# A nanobody against the endoribonuclease Cas2

The target was the CRISPR-associated endoribonuclease Cas2 from the TACK group.

Target sequence: MFSVFYLRTLVFYDLSDDKRRSRLRDHLRSYGLRRIQYSGFIGDINPHDRHLLAIEVRKFIREERESVYIVPLCNRCVRLCKIISAKPVSIVEESEVEVV

Starting nanobody, numbered sequentially rather than by an antibody scheme: QVQLQESGGGLVQPGGSLRLSCTASESNIRIYIMGWYRQISGKERELVARIYFRFNDTDYSDSVKGRFTITRDNTKNTVYLQMNSLKRGDTAVYYCNAQAFLSDDYLEIWGQGTQVTVSS

Computed backbone of the complex, before any changes:
Amino acid sequence: MFSVFYLRTLVFYDLSDDKRRSRLRDHLRSYGLRRIQYSGFIGDINPHDRHLLAIEVRKFIREERESVYIVPLCNRCVRLCKIISAKPVSIVEESEVEVV
Amino acid sequence: QVQLQESGGGLVQPGGSLRLSCTASESNIRIYIMGWYRQISGKERELVARIYFRFNDTDYSDSVKGRFTITRDNTKNTVYLQMNSLKRGDTAVYYCNAQAFLSDDYLEIWGQGTQVTVSS
């Protein structure tokens, strides 16, 4: 069940260390986000959790070229999203994202 | 500084049961994931079971599904691994693992390990 407090959120990262990448993935999954690409996650999180996540992911960044992007989407934007892939991509529960 | 206290290992016959417990020491720690890995002699450490604290969802290795159950005490930083229908292949050192934040930094914490031996 969705509430107006949750927004579909994309998280992308570029970390150079295999172990830190694995631990970041575990951390993102702990927020209910689901992996959709090598370095990309999606899921619905509320504003408090999105803020806390932004603070926490800084602890995984160690080098200048490393980054984490947290991109919330409004409901209209979610309905307009397209996923183009060789096989279906799904997200965590009750997604409004169209699968191409 | 943060330590995991493991208990519950031992010797058991095939088909028997054991319950492992693991408690993290307390002090500004926010645990996100806690669980168990094992090292079978001559092999690399492998995931057995883990639980995500936010939603209580779980992961199990295929080799233990239906036989092992991980649970947590929602009021403390404690997890339990109920191991039923034990087989000789489950003989290993079992390590508790926690992923957490302590004040200023991310931590991965390992227990000292507890021996589980399944033999007739």

All the structures and binding effects that follow were predicted by computation, and none was measured.

## Charged contacts across the loops

Round 1 made R30K + Y106F, and the modelled interface deteriorated sharply. In the parent sequence, Arg30 of CDR1 formed a salt bridge with the target's Glu56, and Tyr106 of CDR3 lay against the target's Arg23 and Phe60. Both mutations looked conservative: lysine kept the charge, and phenylalanine kept the ring. Yet the variant could not be placed reliably on the target, and the blame could not be divided between them.

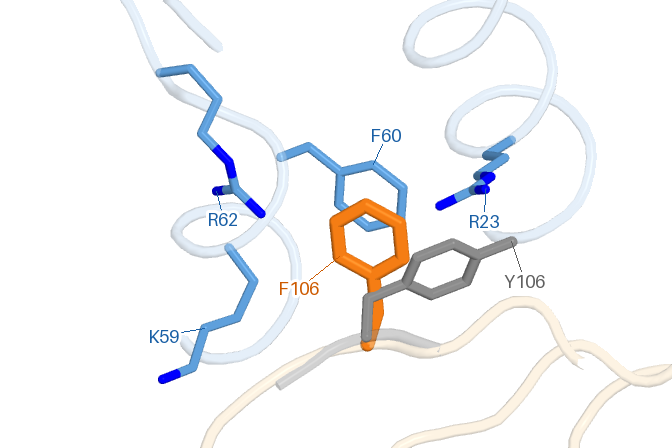
Y106F near the target's Arg23, Lys59, Phe60 and Arg62, with the old side chain gray, the new one orange and target residues blue. Only one of the repeated predictions is pictured each time, with dashes for its possible hydrogen bonds; the text follows the consensus of the predictions, so the two can differ.

R54I + E108R, in round 2, underperformed badly in silico. The binder's Arg54, in CDR2, had rested on the target's Tyr31 and paired with its Asp49, while Glu108, in CDR3, had paired with its Arg23. No dependable pose emerged. Isoleucine could form no salt bridge, and an arginine at 108 would face another positive charge, so either could have done the damage.

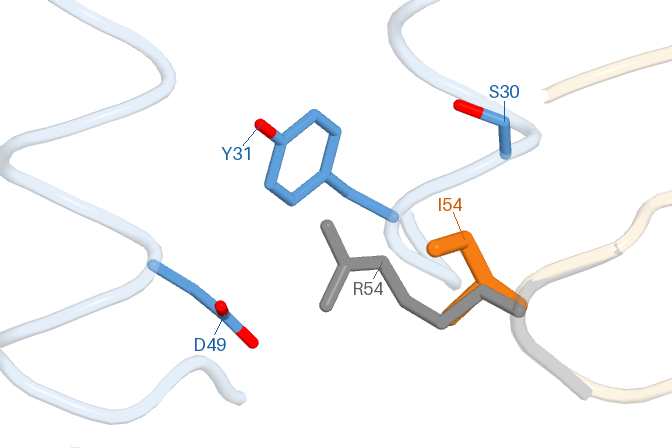
R54I, with the variant laid onto the earlier design's pose, beside the target's Ser30, Tyr31 and Asp49.

Round 3 tried E108D, which was expected to be a much stronger binder and became the parent sequence. Aspartate, one methylene shorter than glutamate, kept both the packing and the salt bridge with the target's Arg23. Elsewhere, the binder's Asn97 gained a hydrogen bond to Arg23 and its Asp57 a salt bridge with the target's Arg29. The shorter acid may have let the surfaces settle together better, even though the binder's Arg50 came near the like-charged Arg23 and its Phe101 left the target's Lys59.

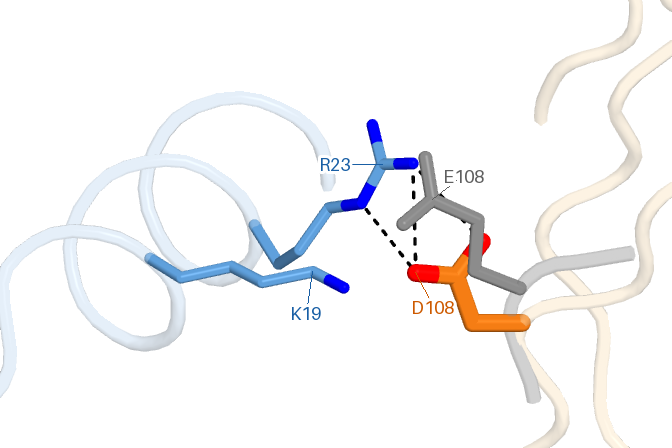
E108D with the target's Lys19 and Arg23.

## Tyrosines in CDR2 and CDR1

With Y52R in round 4, the nanobody was far less likely to bind, by the model. Tyr52 of CDR2 had lain across the target's Arg29 and Ser30 and hydrogen-bonded to Arg29. Arginine reached instead for the target's Asp49 and the backbone of its Tyr31, and the pose shifted. Salt bridges from the binder's Arg30 to Glu56 and Asp57 to Arg29 were lost. The new ion pair apparently could not repay what the move had cost.

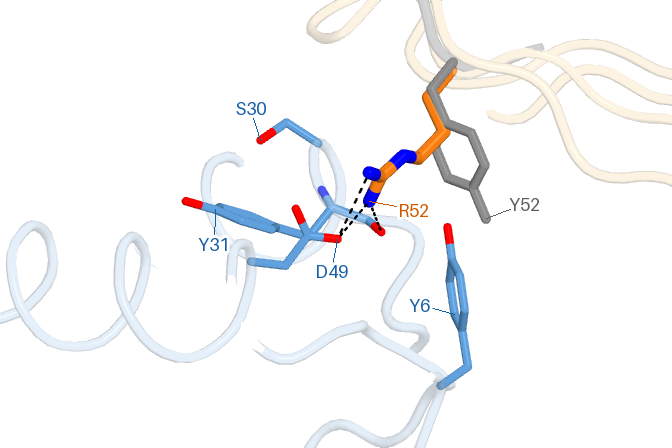
Y52R, with the old binder laid onto the new pose, among the target's Tyr6, Ser30, Tyr31 and Asp49.

Round 5 brought Y32L and a steep decline in the modelled interface. The binder's Tyr32, in CDR1, had packed against the target's His27, Ser30 and Tyr31 and made a hydrogen bond to its Glu56. Leucine only grazed His27 and Ser30. It presumably lacked both the breadth of the ring and a polar tip, and new contacts from the binder's Ile33, Asp104 and Tyr106 did not compensate.

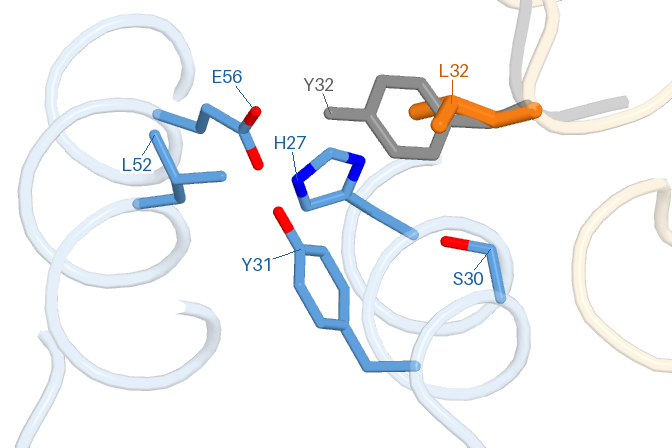
Y32L amid the target's His27, Ser30, Tyr31, Leu52 and Glu56.

## CDR2 along the target's Arg29 to Gly32

In round 6, F55N was expected to be a much weaker binder. Phe55 of CDR2 had rested on the target's Gly32, and with asparagine there the model found no convincing pose. Glycine has no side chain and leaves its backbone open to a neighbour, and this spot may have preferred a nonpolar cover to a small amide.

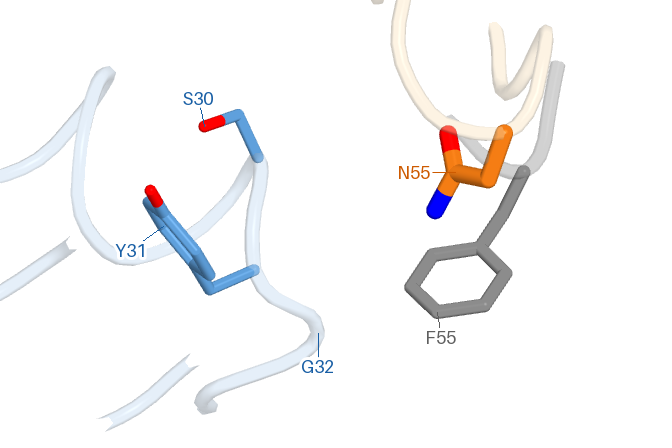
F55N beside the target's Ser30, Tyr31 and Gly32.

The pair F55R + D57N underperformed in silico in round 7. Arginine still lay on the target's Gly32, but Asn57, lacking aspartate's charge, gave up the salt bridge to the target's Arg29 and merely brushed it. Hydrogen bonds from the binder's Tyr32 to Glu56 and Tyr52 to Arg29 also went, despite gains for its Arg54 and Phe101. The two mutations could not be judged separately.

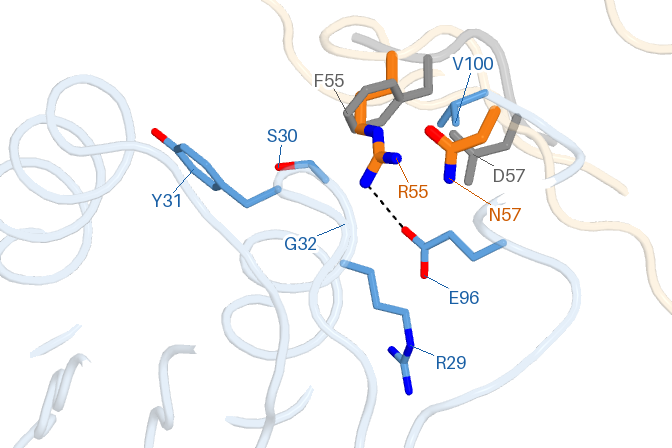
F55R + D57N with the target's Arg29, Ser30, Tyr31, Gly32, Glu96 and Val100.

Round 8 tested R54Q alone, and the model made binding far less likely. The binder's Arg54 had packed on the target's Tyr31 and formed a salt bridge with its Asp49, whereas the glutamine variant had no trustworthy pose. Glutamine is polar but shorter and neutral, so the result suggested that this site needed arginine's charge, its reach, or both.

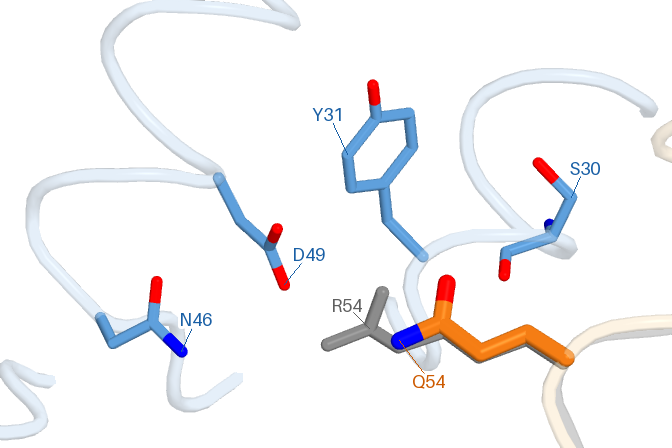
R54Q near the target's Ser30, Tyr31, Asn46 and Asp49.

Under F55N + Q99K, in round 9, the modelled interface deteriorated severely. Besides replacing the ring on the target's Gly32, the pair removed Gln99 of CDR3, which had packed against the target's Arg23 and Asp26 and hydrogen-bonded to the latter. Again no reliable pose was found. Since F55N had done that by itself, little could be learned about lysine except that it offered no rescue.

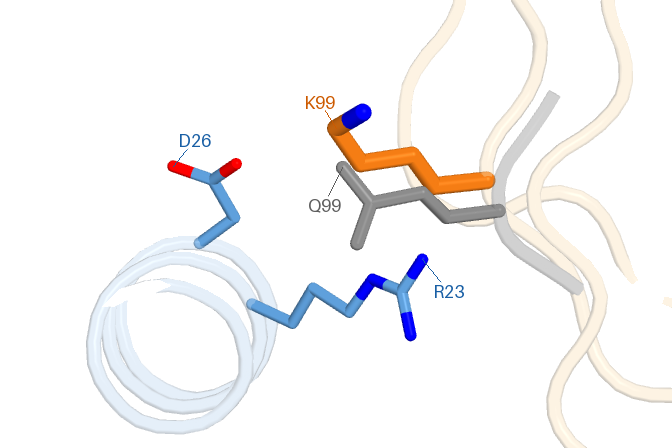
Q99K with the target's Arg23 and Asp26.

Round 10 combined F55V + D57Q, which outperformed the parent sequence in silico and replaced it. Val55 lightly touched the target's stretch from Arg29 to Gly32. Gln57 gave up the salt bridge with Arg29 and just reached the target's Val100, while the binder's Arg54 gained packing on the target's Ser30. Neither the ring nor that salt bridge was therefore indispensable. A compact nonpolar residue may have let the loop sit better, but the contacts explained little, and neither mutation could claim the gain alone.

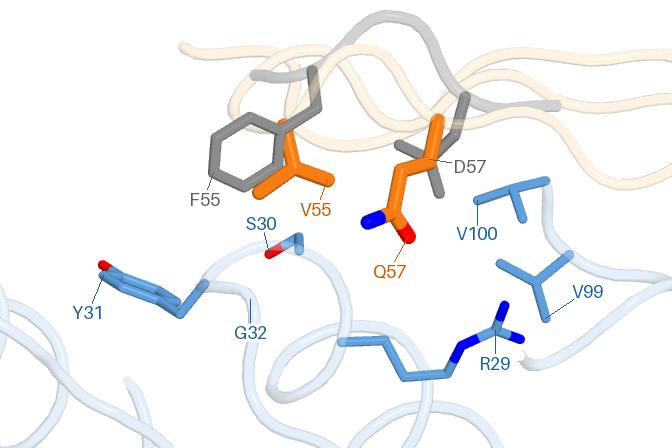
F55V + D57Q with the target's Arg29, Ser30, Tyr31, Gly32, Val99 and Val100.

Y52F followed in round 11, and the modelled interface improved, making this the new parent sequence. Without its hydroxyl, the binder's residue 52 lost the hydrogen bond to the target's Arg29, but it kept its packing on Arg29 and Ser30 and extended it to Asp26. The ring seemed to be what mattered here, which also fitted the poor showing of arginine in round 4.

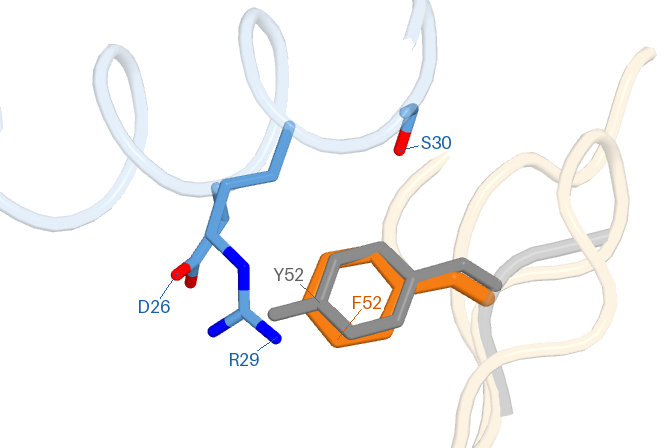
Y52F against the target's Asp26, Arg29 and Ser30.

## The margins of the interface

Round 12, N97S, left predicted binding about level, and the parent sequence was retained. By then Asn97, at the base of CDR3, only skimmed the target's Arg23, and serine made no lasting contact with the target. The hydrogen bond from the binder's Gln99 to the target's Asp26 also disappeared, suggesting that neither interaction was decisive.

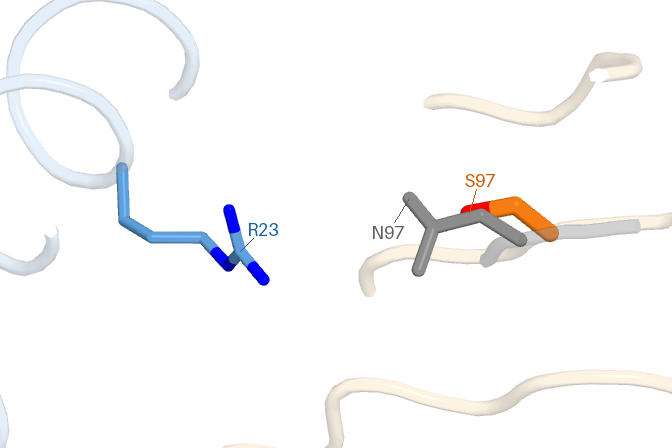
N97S near the target's Arg23.

V55R, in round 13, gave what was expected to be a far weaker binder. Valine had only brushed the target's Arg29, Ser30 and Gly32, and arginine packed properly on Gly32. However, the binder's Phe52 lost the target's Asp26, and its Asp105 lost a salt bridge with the target's Lys59. A long, positive side chain near Arg29 may have unsettled the fit, so closer contact at one spot was a poor guide.

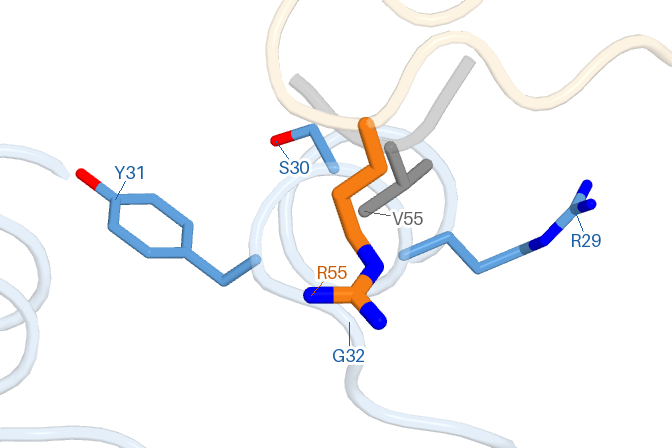
V55R beside the target's Arg29, Ser30, Tyr31 and Gly32.

Round 14 introduced Y106I, which underperformed by a wide margin in silico. Tyr106 of CDR3 had packed on the target's Phe60. Isoleucine touched both Phe60 and Lys59, but the pose moved, breaking the links from the binder's Gln99 to Asp26 and Asp105 to Lys59. The flat tyrosine probably held CDR3 in a way that a branched aliphatic side chain could not.

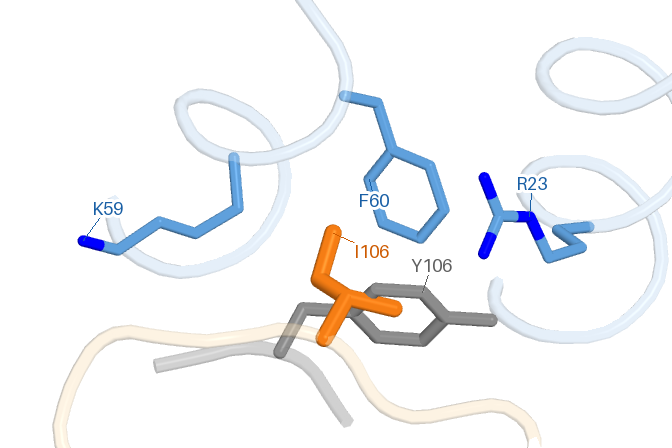
Y106I with the target's Arg23, Lys59 and Phe60.

## Around the target's Asp26 and Ser30

In round 15, I33L + R54Q was much less likely to bind, by the model. Leu33 in CDR1 packed on the target's Asp26 just as isoleucine had. The binder's Arg54, though, had been paired with Asp49, packed on Ser30 and Tyr31, and hydrogen-bonded to the Ser30 backbone, and glutamine kept only a faint touch on Ser30. The binder's Tyr32 also lost its bond to Glu56. Given round 8, R54Q was the likelier cause.

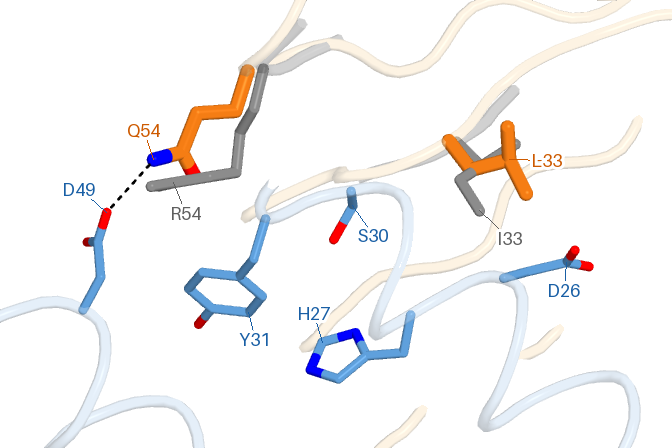
I33L + R54Q with the target's Asp26, His27, Ser30, Tyr31 and Asp49.

The modelled interface deteriorated greatly with F52Q in round 16. The binder's Phe52 had covered the target's Asp26, Arg29 and Ser30, and glutamine yielded no credible pose. Although those neighbours were all polar, they evidently suited a broad ring better than a flexible hydrogen-bonding side chain, in keeping with the other variants at this position.

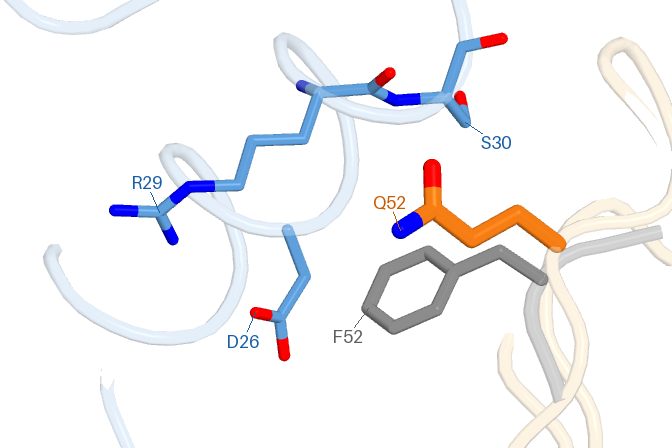
F52Q facing the target's Asp26, Arg29 and Ser30.

Round 17 made R50E + D59N in CDR2, and a far weaker binder was expected. The binder's Arg50 had paired with the target's Asp26 while sitting near the like-charged Arg23 and Arg29, and its Asp59 had paired with Arg29. Neither replacement held steady contact with the target, and the binder's Phe52 and Asp105 lost Asp26 and Lys59, respectively. Any relief from repulsion seemed to be outweighed by the lost salt bridges, though the share of each mutation was unknown.

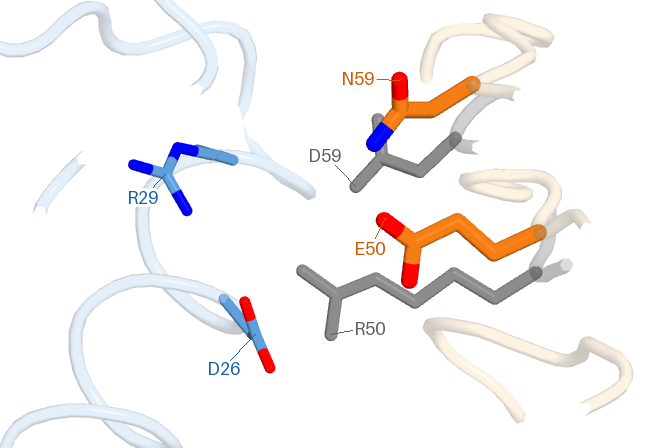
R50E + D59N with the target's Asp26 and Arg29.

Y32L + Q99Y, in round 18, underperformed the parent sequence in silico. The binder's Leu32 again only grazed the target's His27 and Ser30, with no bond to Glu56. Tyr99 kept glutamine's packing on the target's Arg23 but hydrogen-bonded to His27 instead of Asp26. The pose shifted, and CDR3 lost side-chain contacts with the target's Lys59 and Phe60. The drop was milder than in round 5, but the parent sequences differed, so Tyr99 could not be credited.

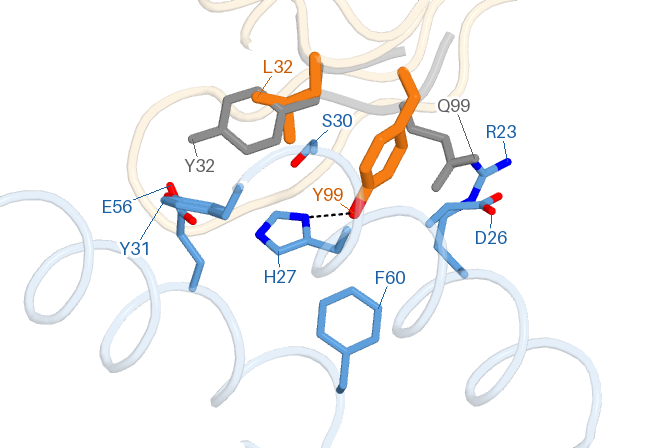
Y32L + Q99Y among the target's Arg23, Asp26, His27, Ser30, Tyr31, Glu56 and Phe60.

## What this face of Cas2 asked of a binder

The best design came from round 11 and carried Y52F + F55V + D57Q + E108D. It was expected to be a much stronger binder than the starting nanobody, and its interface was predicted with confidence.

Final sequence: QVQLQESGGGLVQPGGSLRLSCTASESNIRIYIMGWYRQISGKERELVARIFFRVNQTDYSDSVKGRFTITRDNTKNTVYLQMNSLKRGDTAVYYCNAQAFLSDDYLDIWGQGTQVTVSS

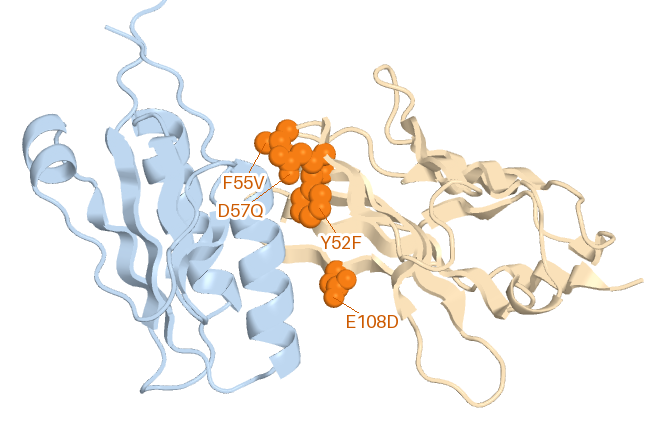
The whole final complex, with the target pale blue, the binder pale orange and the side chains that differ from the start as orange spheres.

The predictions favored complementary charges spread across this largely helical face. The clearest cases were the binder's Arg54, facing the target's Asp49, and the short acid Asp108, facing its Arg23. The binder's Arg30, Arg50, Asp59 and Asp105 paired with the target's Glu56, Asp26, Arg29 and Lys59, respectively, although none was tested alone.

Between those charges, the predictions favored aromatic rings on the binder: tyrosine at 32 to cover the target's His27, Ser30 and Tyr31 and reach Glu56, phenylalanine at 52 over Asp26, Arg29 and Ser30, and tyrosine at 106 against Phe60. The binder's Phe101, never varied, packed on His27, Glu56 and Lys59. Near the target's Gly32, a nonpolar residue at 55 did best, particularly valine accompanied by glutamine at 57.

The changes to avoid, by the model, were removing Arg54, replacing the rings at 32 or 106 with aliphatic side chains, putting polar or charged residues in place of the ring at 52 or the nonpolar residue at 55, and dropping the charges of Arg50 and Asp59 together. Above all, the predictions favored small adjustments that preserved the pose over new contacts gained by disturbing it.